Side-Chain Changes in a Minibinder for an Acinetobacter Protein

The starting design was a 73-residue minibinder that lay with its first and third helices against a largely β-stranded target, an NF045616 family extracytoplasmic (lipo)protein from Acinetobacter, or possibly one domain of it. All structures and binding outcomes described here were predicted by computation, and none was measured.

Target sequence: MKIYFLTILSSFFVLSIGCAQPINHELKIGIKNSDHLCLFTENSKTYLDETNSFLVFISEIQVQGGYIHIYSREYKNRKFPINEKDCIPIPLSAIKFNTPYSINLETNKNFTTDICVNNTENKIKVEYLVAGKLNCS

Starting design: DDLEELKEMVKRFEEMLQNGVNEGQLEELKKFEKRIEAIAKSSDDDEFSILVRRVRMLIVLFYQYMRRLQRSQ

Predicted starting complex, target first:
Amino acid sequence: MKIYFLTILSSFFVLSIGCAQPINHELKIGIKNSDHLCLFTENSKTYLDETNSFLVFISEIQVQGGYIHIYSREYKNRKFPINEKDCIPIPLSAIKFNTPYSINLETNKNFTTDICVNNTENKIKVEYLVAGKLNCS
Amino acid sequence: DDLEELKEMVKRFEEMLQNGVNEGQLEELKKFEKRIEAIAKSSDDDEFSILVRRVRMLIVLFYQYMRRLQRSQ
């Protein structure tokens, strides 16, 4: 019964290292005109930095959990997409159905969500993936 | 530092992410972020600030990958 205390202490030390990670905010995804994703934040406390810009970044989630970058666009001097009416449109042709993506919108905060887009019976729906999920339902 | 060299470094980090990343590579990316933040503060060229933002998003994706590995246990 002599070394369990040291083992427990080491495990707590490792967990403490992970606590320094940045906080992600939720990104909202709508469908616009049946042919675009519609990205918005619903967060009125967002501001742009001195460049007056923000970045949209879309990555395909790999089976092993890695990411392949598929889309990146910097927006300057554009109204920040707080409300759905001001959303950033992304053509559905830029993504594949039944494929998991990580979508990020970055400014002074990072807004993120993981999604799949499903087309079942000609109805397009967004599935939000729970944390850690690598595949579509 | 040459803007094109920094863009190439960002592409290399993006390629690392395709195959998965580890804590050592995350620390390299964080050191790189600090370097280009310093350059962006001393420059009037907005492209350095755009690169800083891209690196911040890569850091987010590195953390997301590493969290996912921890949860798959």
């Amino acid at each position: 019964m002599k070394i369990y205390f040291l083992t427990i202490l080491s495990s707590f030390f490792v967990l403490s290292i992970g606590c320094a990670q940045p906080i992600n905010h939720e990104l909202k995804i709508g469908i616009k005109n049946s042919d675009h994703l519609c990205l918005f934040t619903e967060n009125s406390k967002t501001y742009l930095d001195e460049t007056n810009s923000f970045l949209v970044f879309i990555s395909e989630i790999q089976v092993q959990g890695g990411y392949i970058h598929i889309y990146s666009r910097e927006y300057k001097n554009r109204k920040f997409p707080i409300n759905e009416k001001d959303c950033i449109p992304i053509p559905l042709s830029a993504i594949k159905f039944n494929t998991p993506y990580s979508i990020n919108l970055e400014t002074n905060k990072n807004f993120t969500t993981d999604i799949c887009v499903n087309n079942t019976e000609n109805k397009i729906k967004v599935e939000y993936l729970v944390a850690g999920k690598l595949n579509c339902s | 530092d040459d803007l094109e060299e920094l863009k190439e470094m960002v592409k290399r980090f993006e390629e690392m992410l395709q195959n998965g990343v580890n804590e050592g590579q995350l620390e390299e990316l964080k050191k790189f972020e600090k370097r280009i933040e310093a350059i962006a503060k001393s420059s009037d060229d907005d492209e350095f600030s755009i690169l800083v933002r891209r690196v911040r998003m890569l850091i987010v994706l590195f953390y997301q990958y590493m969290r996912r590995l921890q949860r798959s246990q």

In helix 1, the binder's Leu17 and Gln18 formed backbone hydrogen bonds with the target's Tyr67. Helix 3 supplied the remaining contacts, with Met57 and Leu61 resting on the target's Phe57 and a run of residues from Tyr63 to Arg71 meeting nearby strands and loops.

In the first trial, E14V and R71I were introduced together, and predicted binding declined sharply. The binder's Glu14 had only grazed the target's Tyr67 and His69, while Arg71 had rested on the target's Ala131. With both charged residues replaced by branched hydrocarbons, no reliable pose emerged, a change that those modest contacts did not explain.

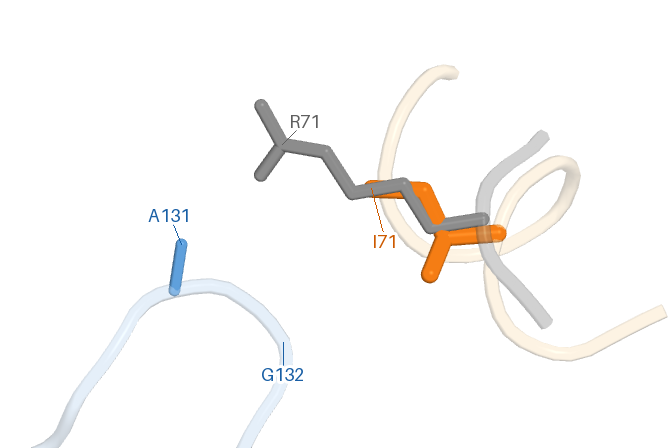
R71I beside the target's Ala131 and Gly132, with the old side chain gray, the new one orange and target residues blue. The close-ups each come from a single predicted structure, whose polar contacts are dashed; the discussion ignores those that don't recur across predictions.

The pair L61N and Y63R, compared with the starting design, was predicted to reduce affinity greatly. Leu61 had lain against the target's Phe57 and Tyr67, and Tyr63 against its Gln21 and Pro22. The variant could not be placed with confidence. A polar amide and a charged group were probably poor substitutes for these nonpolar packing surfaces.

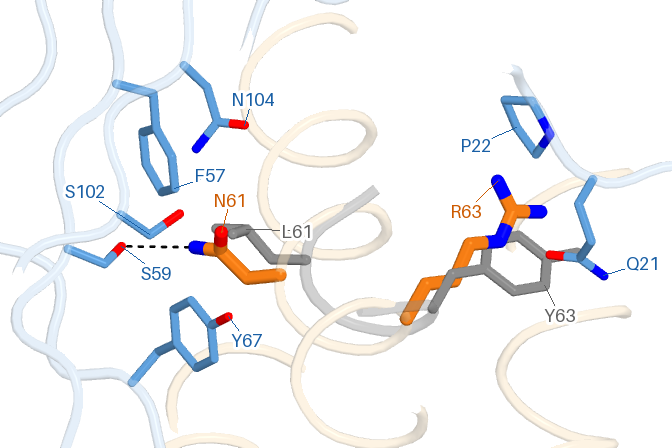
L61N and Y63R with the target's Gln21, Pro22, Phe57 and Tyr67.

By the model's reckoning, the variant with E14I and L61F was a much weaker binder than the starting design, and it too lacked a dependable pose. Phenylalanine kept position 61 hydrophobic, but its rigid ring may have fitted badly against the target's Phe57 and Tyr67. The loss of the acid at position 14 could also have been responsible.

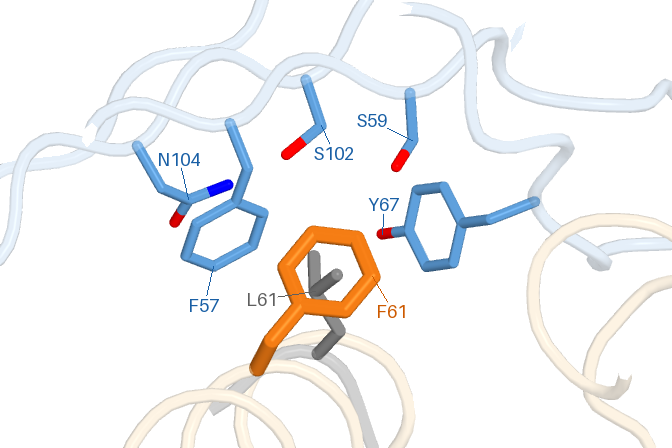
L61F near the target's Phe57, Ser59 and Tyr67.

The next trial combined D46E with M57G, and the computed verdict was a large loss. Asp46 had made no lasting contact, whereas Met57 had leaned on the target's Phe57. Glycine removes that side chain and tends to destabilize helices, making it the likelier cause, although no trustworthy pose was available to check.

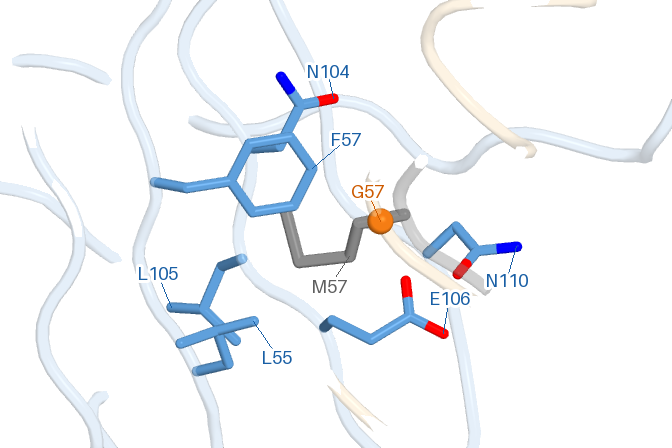
M57G near the target's Leu55, Phe57 and Asn104.

For Y65M with R68H, the binding prediction was a steep drop. Tyr65 had covered the target's Gly65 and Gly66. Arg68 had hydrogen-bonded to the target's Gly65 backbone and Tyr67 while touching Gly132 and Leu134. The new pose was uncertain, but histidine was probably too short to reproduce that network.

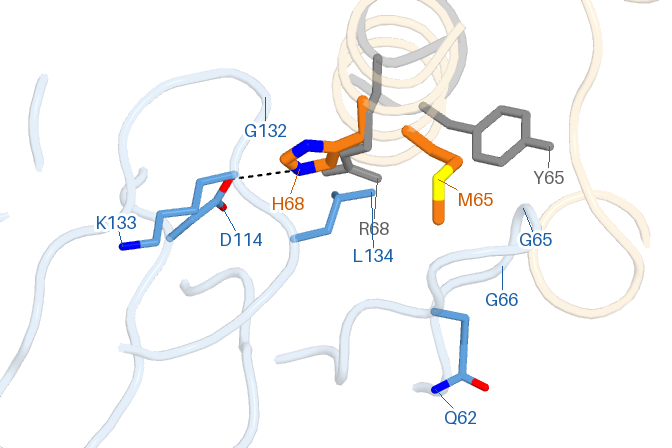
Y65M and R68H with the target's Gly65, Gly66, Gly132 and Leu134.

When S49W and Q64K were introduced, predicted binding improved. Ser49 had had no consistent partner, whereas tryptophan reached the target's Thr51. Lys64 retained the glutamine's hydrogen bonds to the target's Ser102 and Thr112 and added a salt bridge to Asp114, a natural match for a positive charge. The binder's Arg54 also engaged the target's Phe57 and Ser72. Either edit could have helped, and both were carried forward in the best design so far.

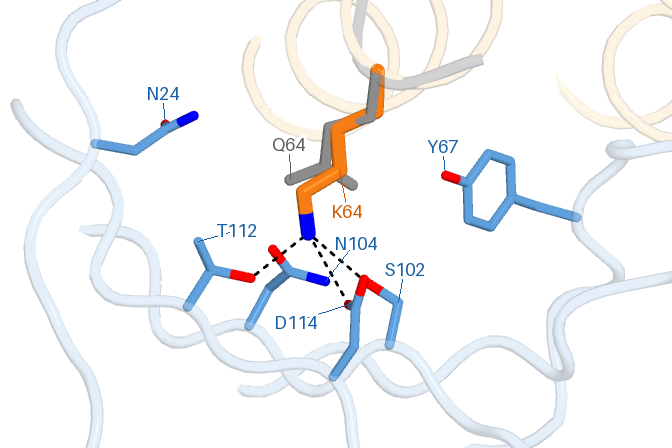
Q64K with the target's Ser102, Thr112 and Asp114.

Relative to that design, E14D with R68Y was predicted to weaken binding greatly. The shorter acid at position 14 still only skimmed the target's His69. Tyr68 touched the target's Gly65 and Leu134 but lacked the arginine's hydrogen bonds to the Gly65 backbone and Tyr67, suggesting that bulk could not replace those polar links.

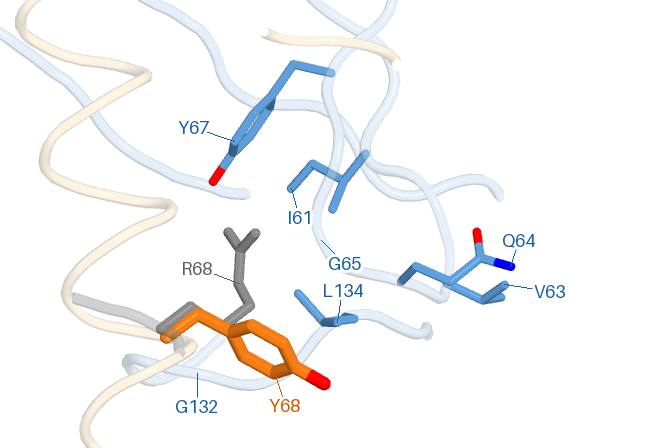
R68Y with the target's Gly65, Tyr67 and Leu134.

The model judged the variant with I50Q and L61M a stronger binder than the best design so far. Ile50 had rested on the target's Glu74, whereas glutamine barely reached Glu74 and Lys76, though its polarity may have suited these charged neighbors. Met61 kept the leucine's contacts with the target's Phe57 and Tyr67. Being nonpolar yet flexible, it may have fitted where asparagine and phenylalanine had not. The binder's Arg54 also gained a hydrogen bond to the target's His69. Both edits were kept.

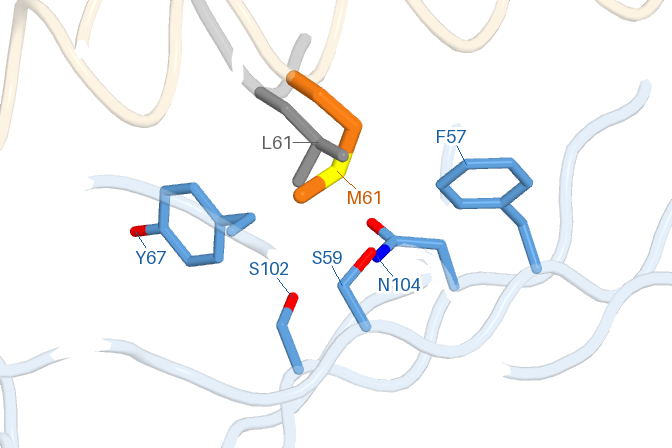
L61M with the target's Phe57, Ser59 and Tyr67.

L58V and R67A came next, and the computed result was a heavy loss. Position 58 only brushed the target's Phe57 with either side chain. Arg67, however, had lain along the target's Gln21 and hydrogen-bonded to it, and alanine did neither, which made this the more evident explanation.

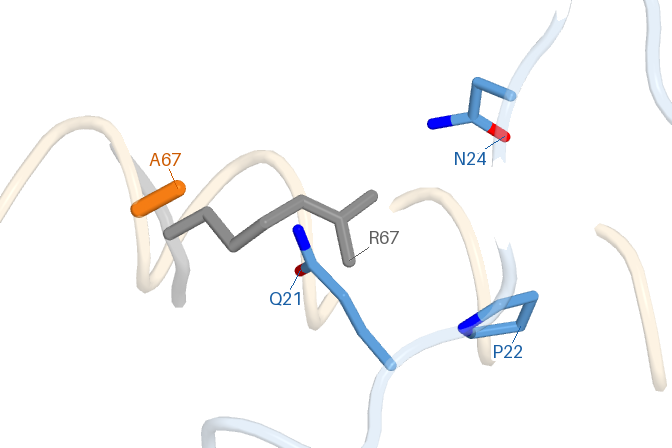
R67A near the target's Gln21, Pro22 and Asn24.

The prediction for L17V with R67H was a large fall in affinity. Val17 preserved the backbone hydrogen bond and packing with the target's Tyr67, but His67, like alanine, lost hold of the target's Gln21. The binder shifted, and its Met57 left the target's Asn104 and Glu106. The two trials hinted that position 67 needed arginine's reach.

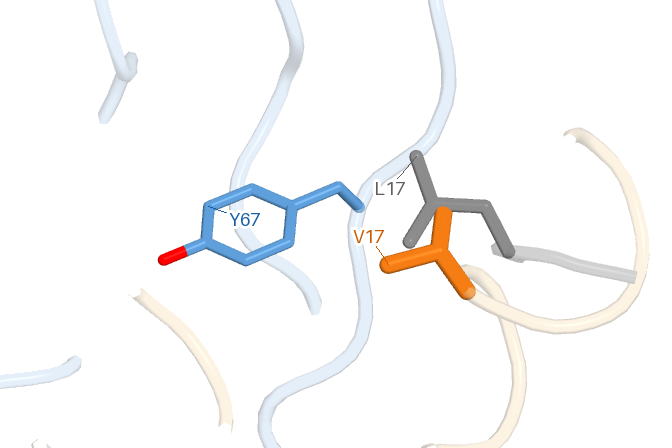
L17V beside the target's Tyr67.

When L17V was paired instead with N19M, modelled binding declined markedly. Val17 again retained the leucine's contacts, and Met19, like the asparagine before it, scarcely touched the target near Gly66. The contacts did not account for the loss, though valine's poor fit to helical geometry may have mattered in both L17V variants.

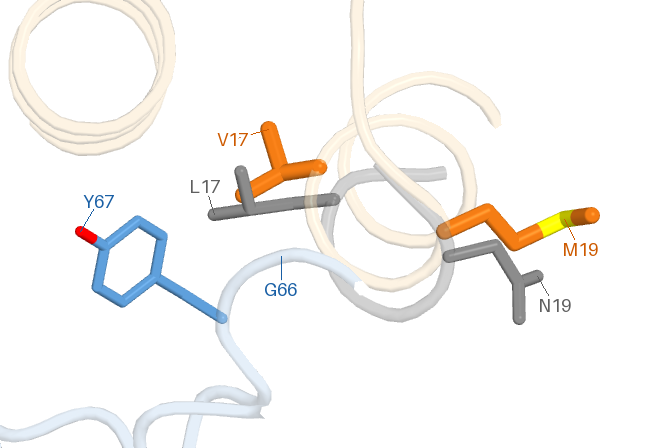
L17V and N19M beside the target's Gly66 and Tyr67.

Compared with the best design so far, G20S with R54Q was predicted to reduce affinity. Ser20, in a binder loop, lost the glycine's faint contact with the target's Gly66. Arg54 had hydrogen-bonded to the target's His69 and Ser72, whereas glutamine merely grazed Leu55. New hydrogen bonds from the binder's Tyr65 to the target's Gly65 and Gly66 backbone apparently did not compensate.

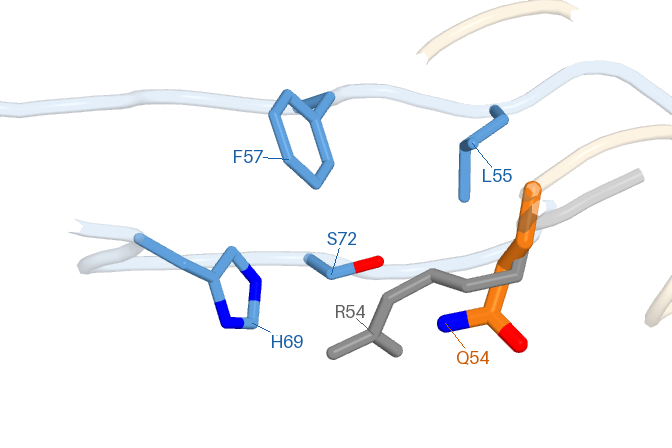
R54Q with the target's Leu55, Phe57, His69 and Ser72.

By the model's estimate, the variant with R68L and R71I bound far more weakly. Ile71 settled on the target's Ala131, which the arginine now hardly touched, and Leu68 met the target's Gly132 and Leu134. A hydrocarbon, however, could not supply Arg68's hydrogen bonds to the target's Gln62 and Gly65 backbone, and these probably mattered more than the added packing.

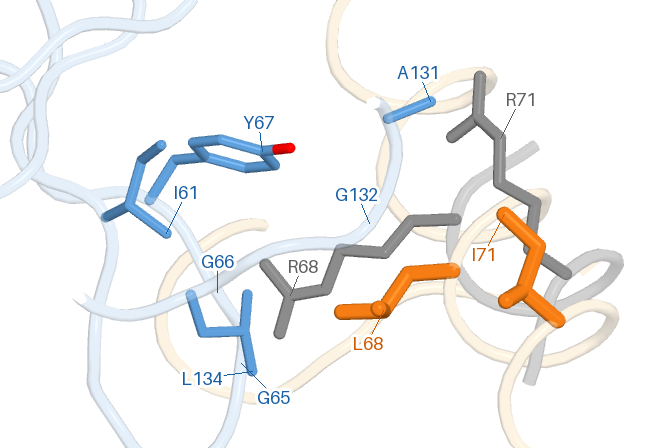
R68L and R71I with the target's Gly65, Ala131, Gly132 and Leu134.

Another trial joined Y63V to Q70K, and the computed verdict was a severe loss. Position 70 had no stable contact before or after. Val63 gave up the tyrosine's packing on the target's Gln21 and Pro22, and the binder's Met57 lost the target's Asn104 and Glu106. Together with the earlier Y63R variant, this suggested that the target's loop preferred a broad ring.

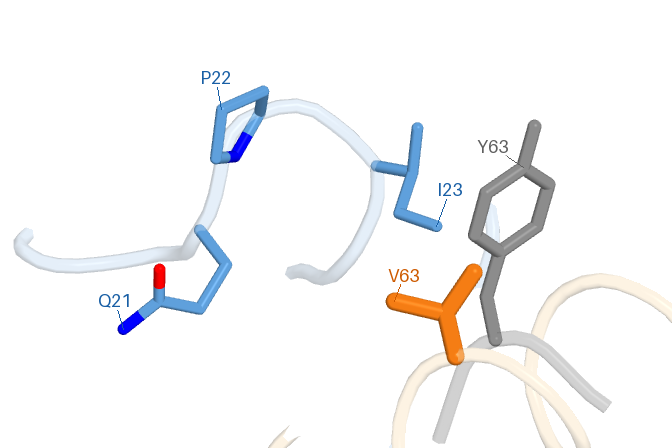
Y63V near the target's Gln21, Pro22 and Ile23.

For Q18K with R54H, the binding prediction was a gain. Lys18 kept the glutamine's backbone hydrogen bonds to the target's Gly66 and Tyr67 and its packing on Ile68. His54 exchanged the arginine's hydrogen bonds for packing against the target's Phe57 and His69. Unlike glutamine, its ring stayed engaged with this aromatic patch, a plausible source of the gain. The binder's Gln50 also hydrogen-bonded to the target's Glu74, and Leu58 closed on the target's Phe57. Both edits entered the best design so far.

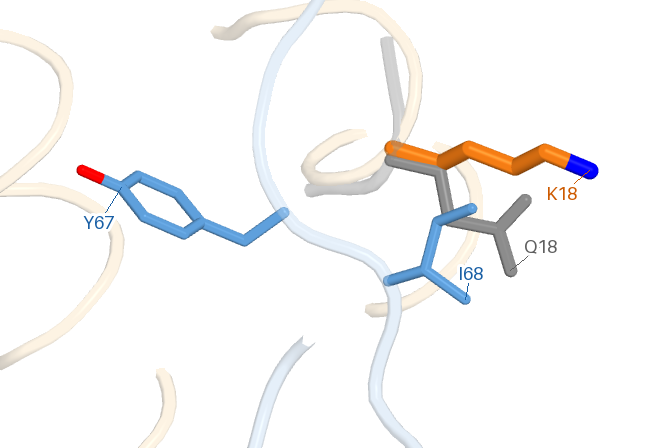
Q18K beside the target's Tyr67 and Ile68.

When R35E and M57I were added, predicted binding declined. Position 35, in helix 2, stayed clear of the target. Met57 had spanned the target's Leu55, Phe57, Asn104, Glu106 and Asn110, while isoleucine kept only the first two and picked up His69. The pose moved, and the binder's Lys18 lost its backbone hydrogen bonds. As with glycine, the missing reach of methionine was a likely cause.

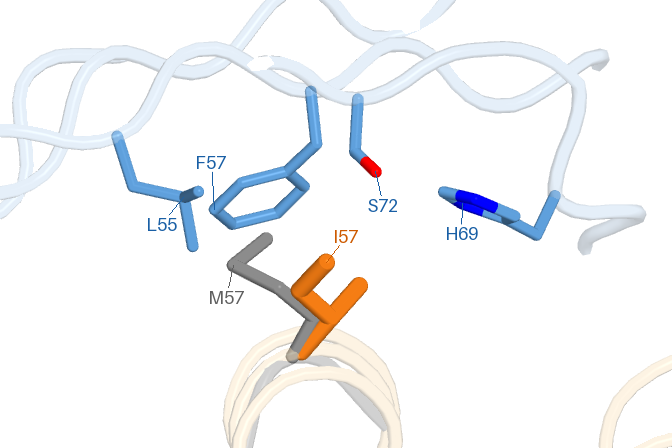
M57I with the target's Leu55, Phe57, His69 and Ser72, the old binder laid onto the new pose.

The combination of E14L and R68I was predicted to lower affinity greatly. Leu14 rested on the target's His69 as glutamate had. Ile68 touched the target's Gly65 but lost Leu134 and the hydrogen bonds to the Gln62 and Gly65 backbone. The binder's Arg53 gained a salt bridge to the target's Asp49, evidently too little to make up the difference.

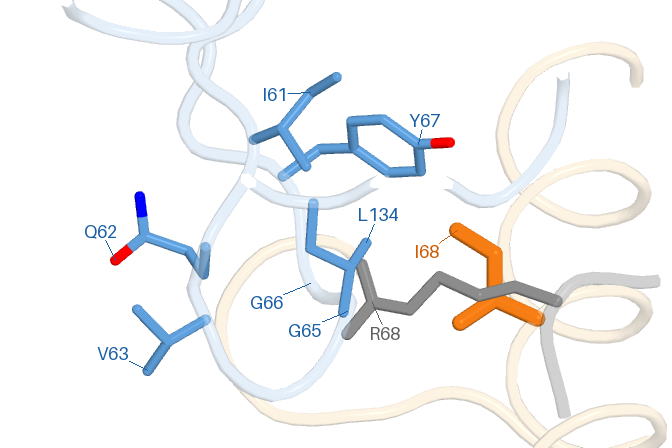
R68I with the target's Gln62, Gly65 and Leu134.

The best design overall carried Q18K, S49W, I50Q, R54H, L61M and Q64K. It was predicted to bind far better than the starting design, and its interface was modelled with confidence.

Final design: DDLEELKEMVKRFEEMLKNGVNEGQLEELKKFEKRIEAIAKSSDDDEFWQLVRHVRMLIVMFYKYMRRLQRSQ

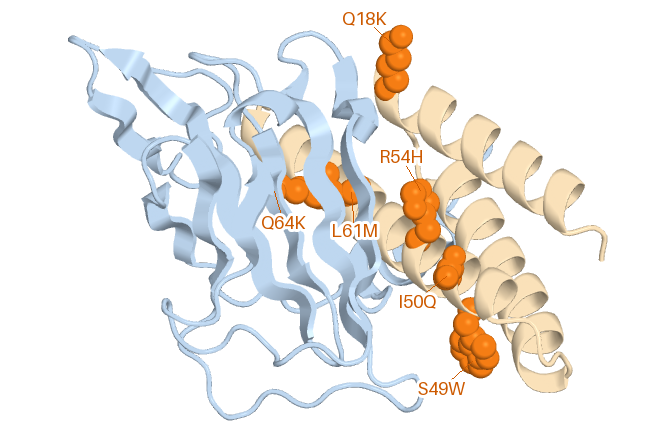
The final complex, with the target pale blue, the binder pale orange and side chains that differ from the start as orange spheres.

Because every trial changed two residues, preferences at single positions remained inferences. The predictions favored flexible, nonpolar methionines at binder positions 57 and 61 and a histidine ring at 54, gathered around the target's Phe57, Tyr67 and His69. Around this center they favored a polar residue at 50 facing the target's Glu74, tyrosine at 63 against its Pro22, lysine at 64 for its Asp114, and arginines at 67 and 68 to reach its Gln21 and the backbone of Gln62 and Gly65. In helix 1, they favored Leu17 and Lys18 holding the target's strand through backbone hydrogen bonds.

The changes to avoid, by the same predictions, were shortening the side chains at 57 or 67, removing the ring at 63, and placing asparagine or phenylalanine at 61, glutamine at 54 or valine at 17. Every variant that replaced Arg68 or Glu14 also fared much worse, although only for Arg68 did lost hydrogen bonds offer a clear reason.